Designing a minibinder against a thermonuclease family protein

The target was a thermonuclease family protein from the Rhizobium/Agrobacterium group.

Target sequence: MTYSRSLPLLTLMIGLAATPFAKAETLVEGPVVADVIRVVDGDTLLVTARPWPQQSVEVFVRLRGIDTAELKSKCDTGRQAAEEAKRLLEDMAALSPQVKLSRIAADKYFGRIVADVSLADGRDPAREILQAGLATPYSGKGRKNDLCVRS

Starting binder sequence: PPRRLVRVVDDEDGLIYIFRYPPKNAPPPPPPDDDDDDDDNNVVRVHRGDGYEVFLTRDPEGYIIARAYAENEDQLEEFARMIENALEFLGLLQ

Backbone model:
């Protein structure tokens, strides 16, 4: 008498849990409410962020994913593009003095973070500036933001 | 705790706690910024309530120096926690 019984021991799905992530830069998921103090340039805000109910942090916020022209550009085209980007961001901040920050990460400079920004109406100012043709996509590489094209 | 209370300054209106934190992967100092936002202020302000109560700076060696303006000795641990929360938010806490 032989009794063959296959045990469904293959509880061994555990083996798939062996996918360690290289822990990337720490992110604060948000949303974190922030009050806009001023627009620095077309891709940077100064805000008072409130990550906790009783604490706030004055911090520069770089809009994730875009790069705008430099206000100090040597050519008229670059300076004009920089001023237009700054003005567009200023107009949006004037209509939305409070914003929400998410996916918050350290930036390469002390006192600046990189974040997704959401206006009170749900718009993404980085997308608005990009769609206006006033920014280029930026992934964080050391890329030159030079729009000096002779016309 | 690895943060260090380095100094207590007894002031007429309260106490100043000075903490020192090791830098997170010591990022290079910023180059001279050619943006027009050149207020070269390497200070982060952290508030409790409506006032500034903690200032974060970097010393020349890249350490983070936190100056906490406390009313009394009983606030030491609260300020330490507040500073560490702010450093985590900024991505600077090791």
């Amino acid at each position: 008498m032989t009794y063959s019984r296959s045990l469904p021991l293959l509880t061994l799905m555990i083996g798939l849990a062996a996918t360690p992530f290289a822990k990337a830069e720490t992110l604060v998921e948000g949303p974190v409410v922030a009050d806009v103090i001023r627009v620095v340039d077309g891709d940077t805000l100064l805000v008072t962020a409130r990550p906790w109910p009783q604490q706030s942090v004055e911090v520069f916020v770089r809009l994730r994913g875009i790069d705008t022209a430099e206000l100090k550009s040597k050519c008229d085209t670059g300076r004009q593009a920089a001023e237009e980007a700054k003005r567009l961001l200023e107009d949006m901040a004037a209509l939305s003095p409070q914003v929400k920050l998410s996916r918050i990460a350290a930036d390469k400079y002390f006192g600046r973070i990189v974040a997704d920004v959401s206006l009170a109406d749900g718009r993404d100012p980085a997308r608005e500036i990009l769609q206006a043709g006033l920014a280029t996509p930026y992934s964080g590489k050391g890329r030159k933001n030079d729009l000096c094209v002779r016309s | 705790p690895p943060r260090r209370l380095v100094r207590v300054v007894d002031d007429e209106d309260g106490l100043i706690y000075i903490f020192r934190y090791p830098p997170k992967n010591a990022p290079p100092p910023p180059p001279p910024d050619d943006d027009d936002d050149d207020d070269d202020n390497n200070v982060v302000r952290v508030h409790r309530g409506d006032g500034y109560e903690v200032f974060l700076t970097r010393d020349p060696e890249g350490y983070i120096i936190a100056r906490a303006y406390a009313e009394n000795e009983d606030q030491l641990e609260e300020f330490a926690r507040m500073i560490e929360n702010a450093l985590e938010f900024l991505g600077l806490l090791q």

Every structure and binding effect described here was predicted by computation, not measured.

The first trial put isoleucine in place of the binder's Leu56 and lysine in place of Ile64. Predicted affinity was essentially unchanged. Both strand positions only grazed the target's Phe110, before and after, which may explain their tolerance. The binder's Pro31 lost its packing on target Tyr109, but the starting design remained the reference, the best design so far.

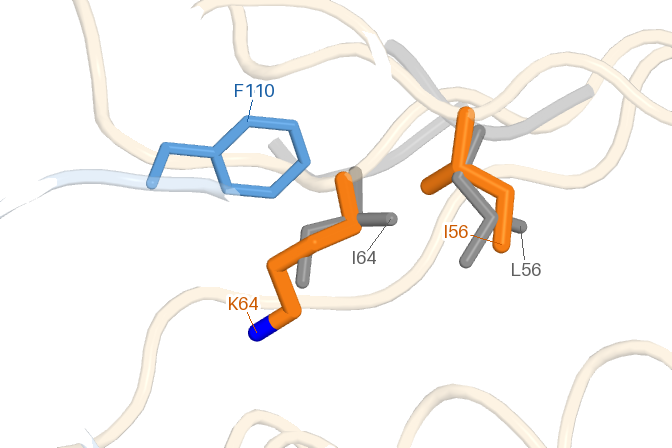
Isoleucine in place of Leu56 and lysine in place of Ile64 near target Phe110, with old side chains gray, new ones orange and target residues blue. Dashes in these pictures mark polar contacts in a single prediction; the text goes by what most predictions agree on, which may be fewer bonds.

With valine in place of Leu56 and alanine in place of Leu90, the second trial scored far below the reference. Position 56 stayed marginal, whereas Leu90, on the binder's helix, had rested against target Val59, which alanine scarcely reached. Lost hydrophobic contact was the likelier cause, though the changes were not tested separately. A new salt bridge from binder Arg45 to target Glu58 did not rescue the design.

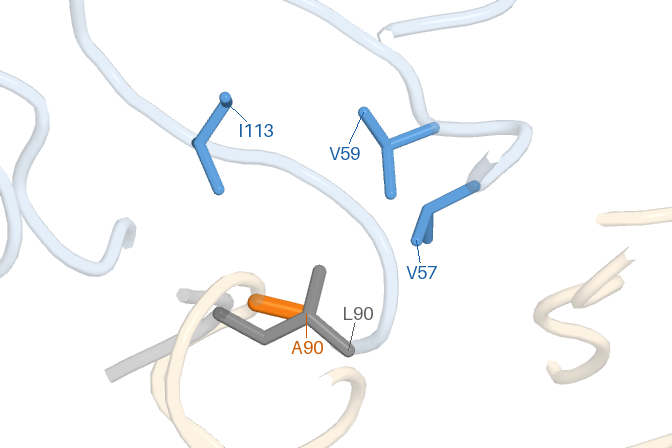
Alanine in place of Leu90, with target Val57, Val59 and Ile113.

The third trial combined methionine in place of Arg58 with phenylalanine in place of Leu90, and the modelled interaction was about as strong as before. Methionine lay against target Phe110 as arginine had. The ring at 90 reached beyond target Val59 to Val57, Gly111 and Ile113, but binder Val46 lost its packing on Val57. The extra bulk seemed to fit without net benefit, and neither change was kept.

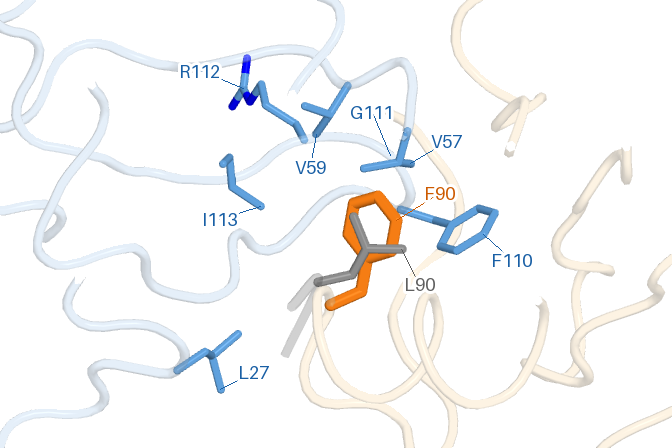
Phenylalanine in place of Leu90, with target residues including Val57, Val59, Gly111 and Ile113.

Glutamine in place of Arg48 and proline in place of Arg58 came next, and were predicted to stabilize the complex. Arg48 had only brushed target Gln54; the shorter, neutral glutamine packed against it and hydrogen-bonded to Gln55. Proline kept the contact with target Phe110, while in the binder's proline-rich loop Pro27 settled on Tyr109 and Pro28 formed a backbone hydrogen bond with Phe110. Either change could have been responsible, and both entered the new reference.

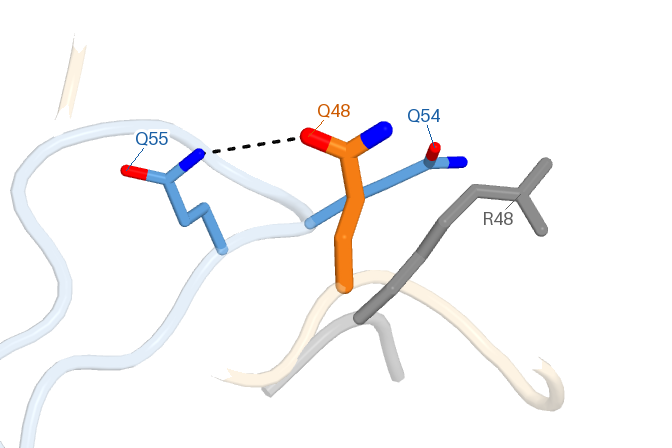
Glutamine in place of Arg48, with target Gln54 and Gln55.

In the fifth trial, alanine in place of Pro28 and leucine in place of Arg45 lowered predicted affinity. Ala28 packed on target Tyr109 and bonded to the backbone of Lys108 instead of Phe110, while binder Pro27 and Pro30 came off Tyr109. Proline's rigidity may have helped position this loop. Leu45 preserved the backbone bond and packing with target Glu58, but offered no positive charge to complement it.

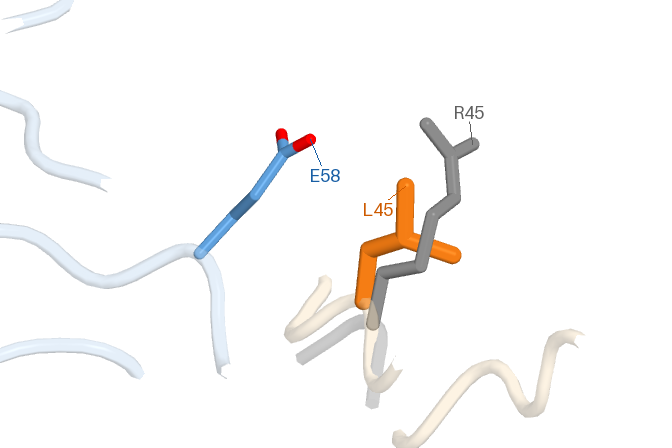
Leucine in place of Arg45, with target Glu58.

Threonine in place of Asp39, together with tryptophan in place of Pro58, was computed to be unfavorable. Position 39 went from no steady contact to a glancing one with target Arg38. Tryptophan still met target Phe110, but the binder's loop rearranged: Pro28 and Pro29 gained aromatic packing, while Pro27 lost its contacts and Pro28 its backbone bond. The bulky indole may have displaced the loop.

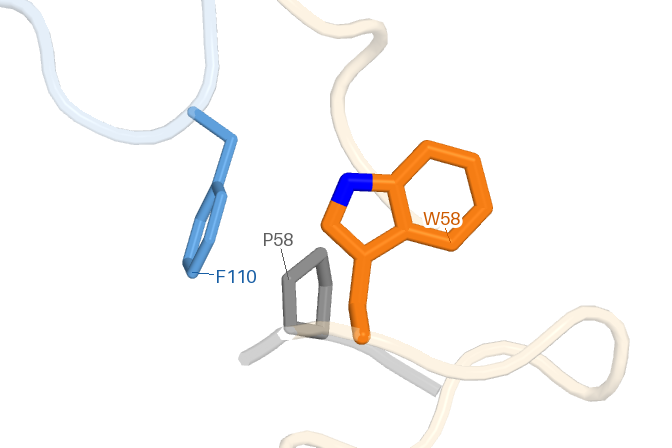
Tryptophan in place of Pro58, with target Phe110.

The seventh trial introduced methionine in place of Pro30 and phenylalanine in place of His47. The modelled interaction got stronger. Proline had packed only on target Tyr109, whereas the longer, flexible methionine also reached Phe60 and Arg112. Phe47 retained histidine's backbone bond to target Ser56 and added packing across Thr48, Ser56 and Glu58. Binder Met82 regained an earlier contact with Gln55, although Gly49 lost its backbone bond to Gln54. Both new side chains plausibly helped by covering more surface, and this design became the reference.

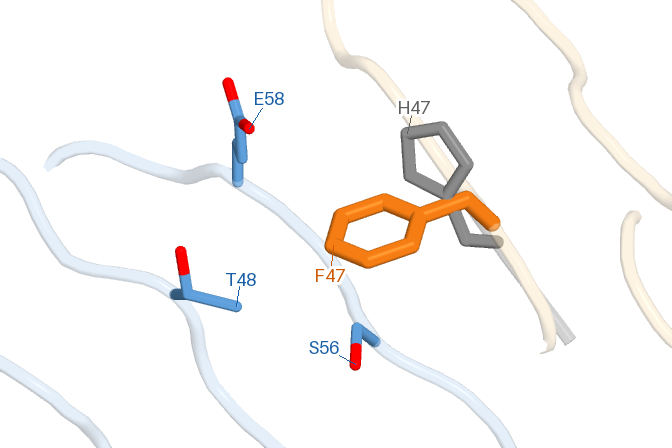
Phenylalanine in place of His47, with target Thr48, Ser56 and Glu58.

Glutamate in place of Asp40 and tyrosine in place of Met82 were predicted to destabilize the complex greatly. Position 40 remained peripheral, near target Arg38. Tyr82 kept the backbone hydrogen bond to target Gln55 but lost methionine's packing there, and binder Phe47 came away from Thr48 and Ser56. The rigid ring perhaps fitted poorly enough to disturb the neighboring strand.

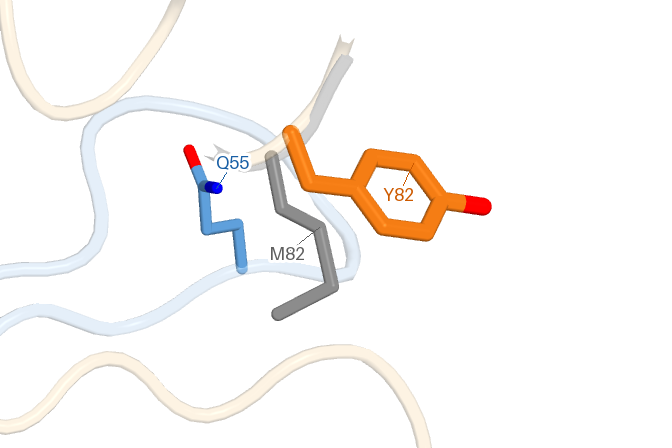
Tyrosine in place of Met82, with target Gln55.

The ninth trial, with valine in place of Gln48 and proline in place of Gly49, scored below the reference. Valine, short and nonpolar, gave up glutamine's packing on target Gln54, and proline made no more contact there than glycine had. Binder Phe47 also lost its packing on Thr48 and Glu58, suggesting that stiffening this end of the strand had shifted it.

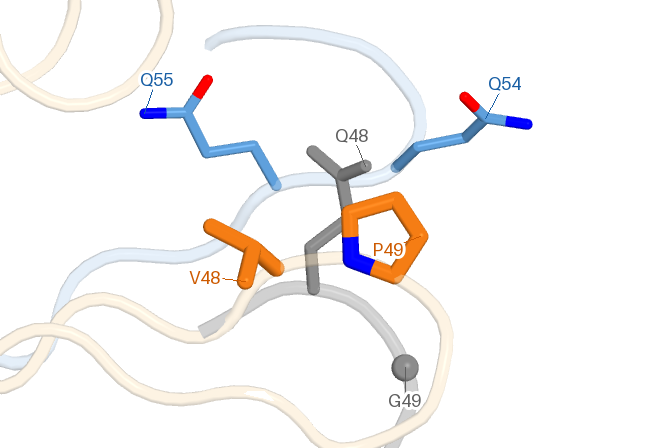
Valine in place of Gln48 and proline in place of Gly49, with target Gln54 and Gln55.

Predicted affinity was also lower with methionine in place of Phe47 and threonine in place of Met82. Met47 held the backbone bond to target Ser56 but none of the ring's packing, and the short threonine hardly reached Gln55. Binder Gln48 lost its packing on Gln54 as well. Gly49's backbone bond to Gln54 returned, apparently without making up for the lost side-chain contact.

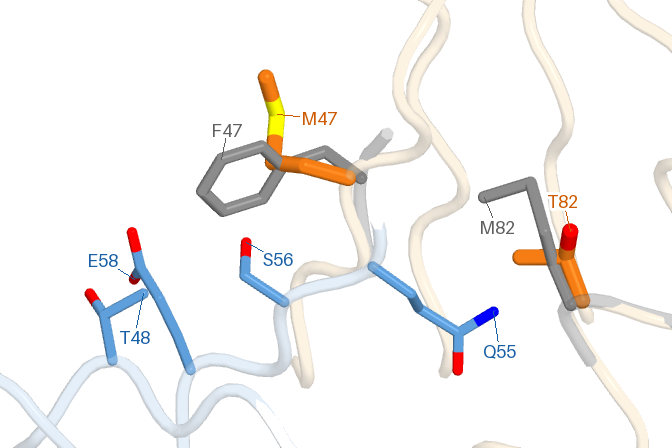
Methionine in place of Phe47 and threonine in place of Met82, with target Thr48, Gln55, Ser56 and Glu58.

Tyrosine in place of Met30 and tryptophan in place of Asp34 left the modelled interaction about level. Tyrosine covered the same target residues as methionine, Phe60, Tyr109 and Arg112, and added a backbone bond to Phe110. Tryptophan largely gave up the contact with target Lys72, whose charge aspartate had complemented. A gain and a loss may have cancelled, and the reference stood.

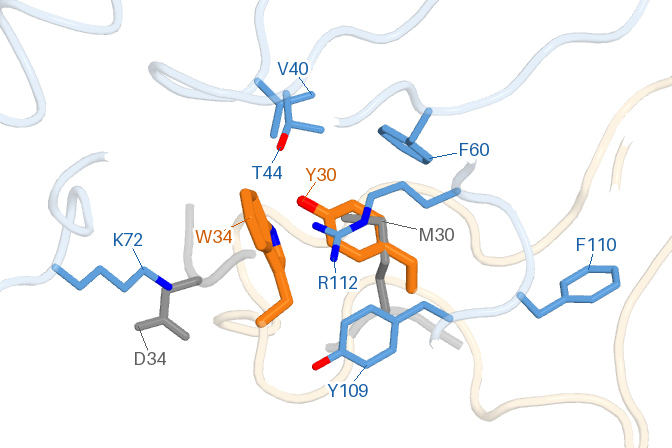
Tyrosine in place of Met30 and tryptophan in place of Asp34, with target residues including Phe60, Lys72, Tyr109, Phe110 and Arg112.

The twelfth trial paired valine in place of Ile64 with phenylalanine in place of Met82, and was computed to be unfavorable. The direct contacts did not explain this: position 64 still packed on target Phe110, and position 82 kept both its packing and its backbone bond with Gln55. Farther along the binder's helix, however, Phe89 lost its packing on target Trp52, a possible indirect cost.

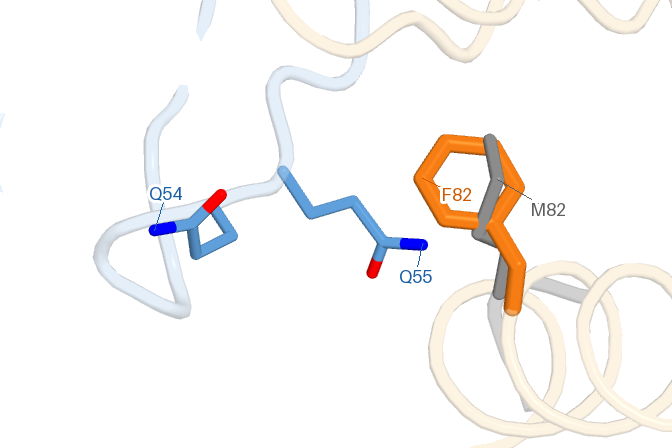
Phenylalanine in place of Met82, with target Gln54 and Gln55.

With phenylalanine in place of Gly49 and serine in place of Leu90, predicted affinity was far lower. Phe49 gained packing and a backbone bond with target Gln54, but binder Gln48 lost its own packing there. Leu90 made only light contacts in this reference, as did serine, so contacts alone gave little explanation. As with alanine earlier, a small residue may have left the hydrophobic space near target Val59 and Ile113 underfilled, though losing glycine's flexibility could also have mattered.

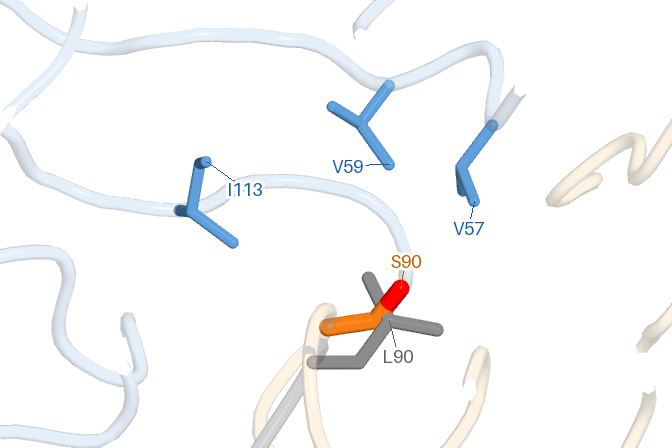
Serine in place of Leu90, with target Val57, Val59 and Ile113.

Isoleucine in place of Val44 and glutamine in place of Pro58 made the modelled interaction much weaker. Both still packed on target Phe110, and isoleucine added Gly111. The losses lay elsewhere, as binder Phe47, Gln48 and Met82 gave up packing on target Thr48, Gln54 and Gln55, respectively. Crowding at 44 or removal of the proline might have altered how the binder's sheet sat.

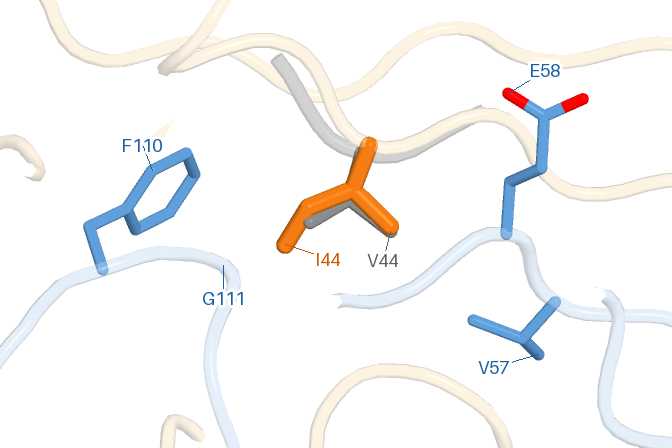
Isoleucine in place of Val44, with target Val57, Glu58, Phe110 and Gly111.

In the fifteenth trial, serine in place of Val44 and isoleucine in place of Val46 were predicted to destabilize the complex. The small, polar serine lost valine's packing on target Phe110. Ile46 kept the contact with target Gln55 but not with Val57, against which binder Leu90 now packed. Valine seemed the better fit at both positions, although their effects could not be separated.

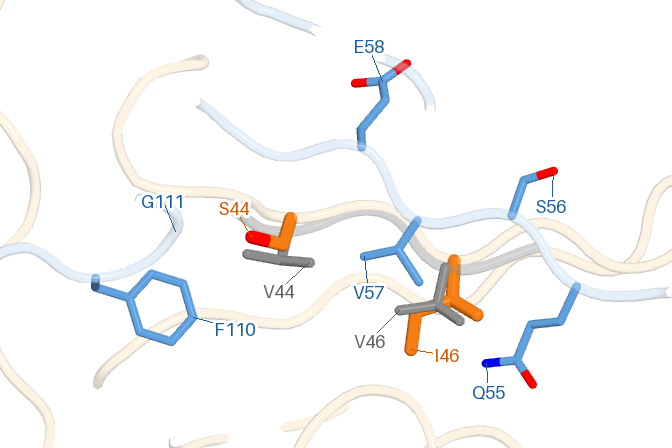
Serine in place of Val44 and isoleucine in place of Val46, with target Gln55, Val57, Phe110 and neighboring residues.

The best design overall came from the seventh trial and carried Met30, Phe47, Gln48 and Pro58. It scored far above the starting design, with a confidently predicted interface.

Final binder sequence: PPRRLVRVVDDEDGLIYIFRYPPKNAPPPMPPDDDDDDDDNNVVRVFQGDGYEVFLTPDPEGYIIARAYAENEDQLEEFARMIENALEFLGLLQ

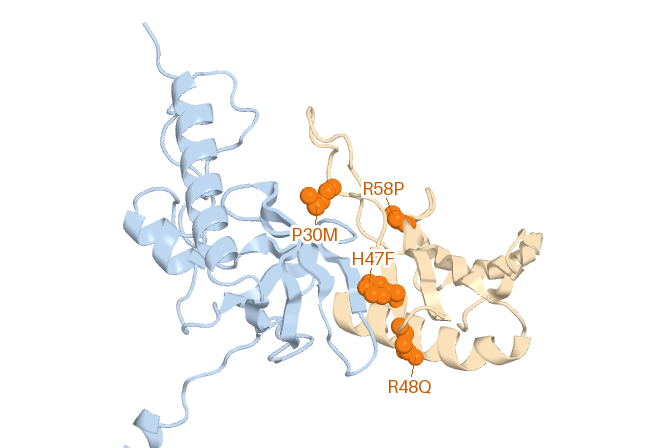
The final complex, with the target pale blue, the binder pale orange and side chains that differ from the start as orange spheres.

Since changes came in pairs, preferences at single positions remained inferences. The predictions favored a binder strand paired with the target's backbone at Ser56 and Glu58, carrying valines at 44 and 46, arginine at 45 opposite Glu58, an aromatic ring at 47 and glutamine at 48 against Gln54. Around target Tyr109 and Phe110 they favored a proline-rich loop, a long or aromatic side chain at 30, and nonpolar support from Pro58, Ile64 and Leu92. The loop's Asp34 and Asp36 complemented target Lys72 and Arg38.

On the binder's helix, the predictions favored flexible methionine at 82 against target Gln55 and a large hydrophobic residue at 90. Phe89, never varied, sat in a hydrophobic patch including target Trp52, Val57, Ile104 and Ile113. They argued against small residues at 90, rings or threonine at 82, tryptophan or glutamine at 58, and replacing Gly49. Added contacts brought no predicted benefit when the packing around binder Phe47 and Gln48 was lost.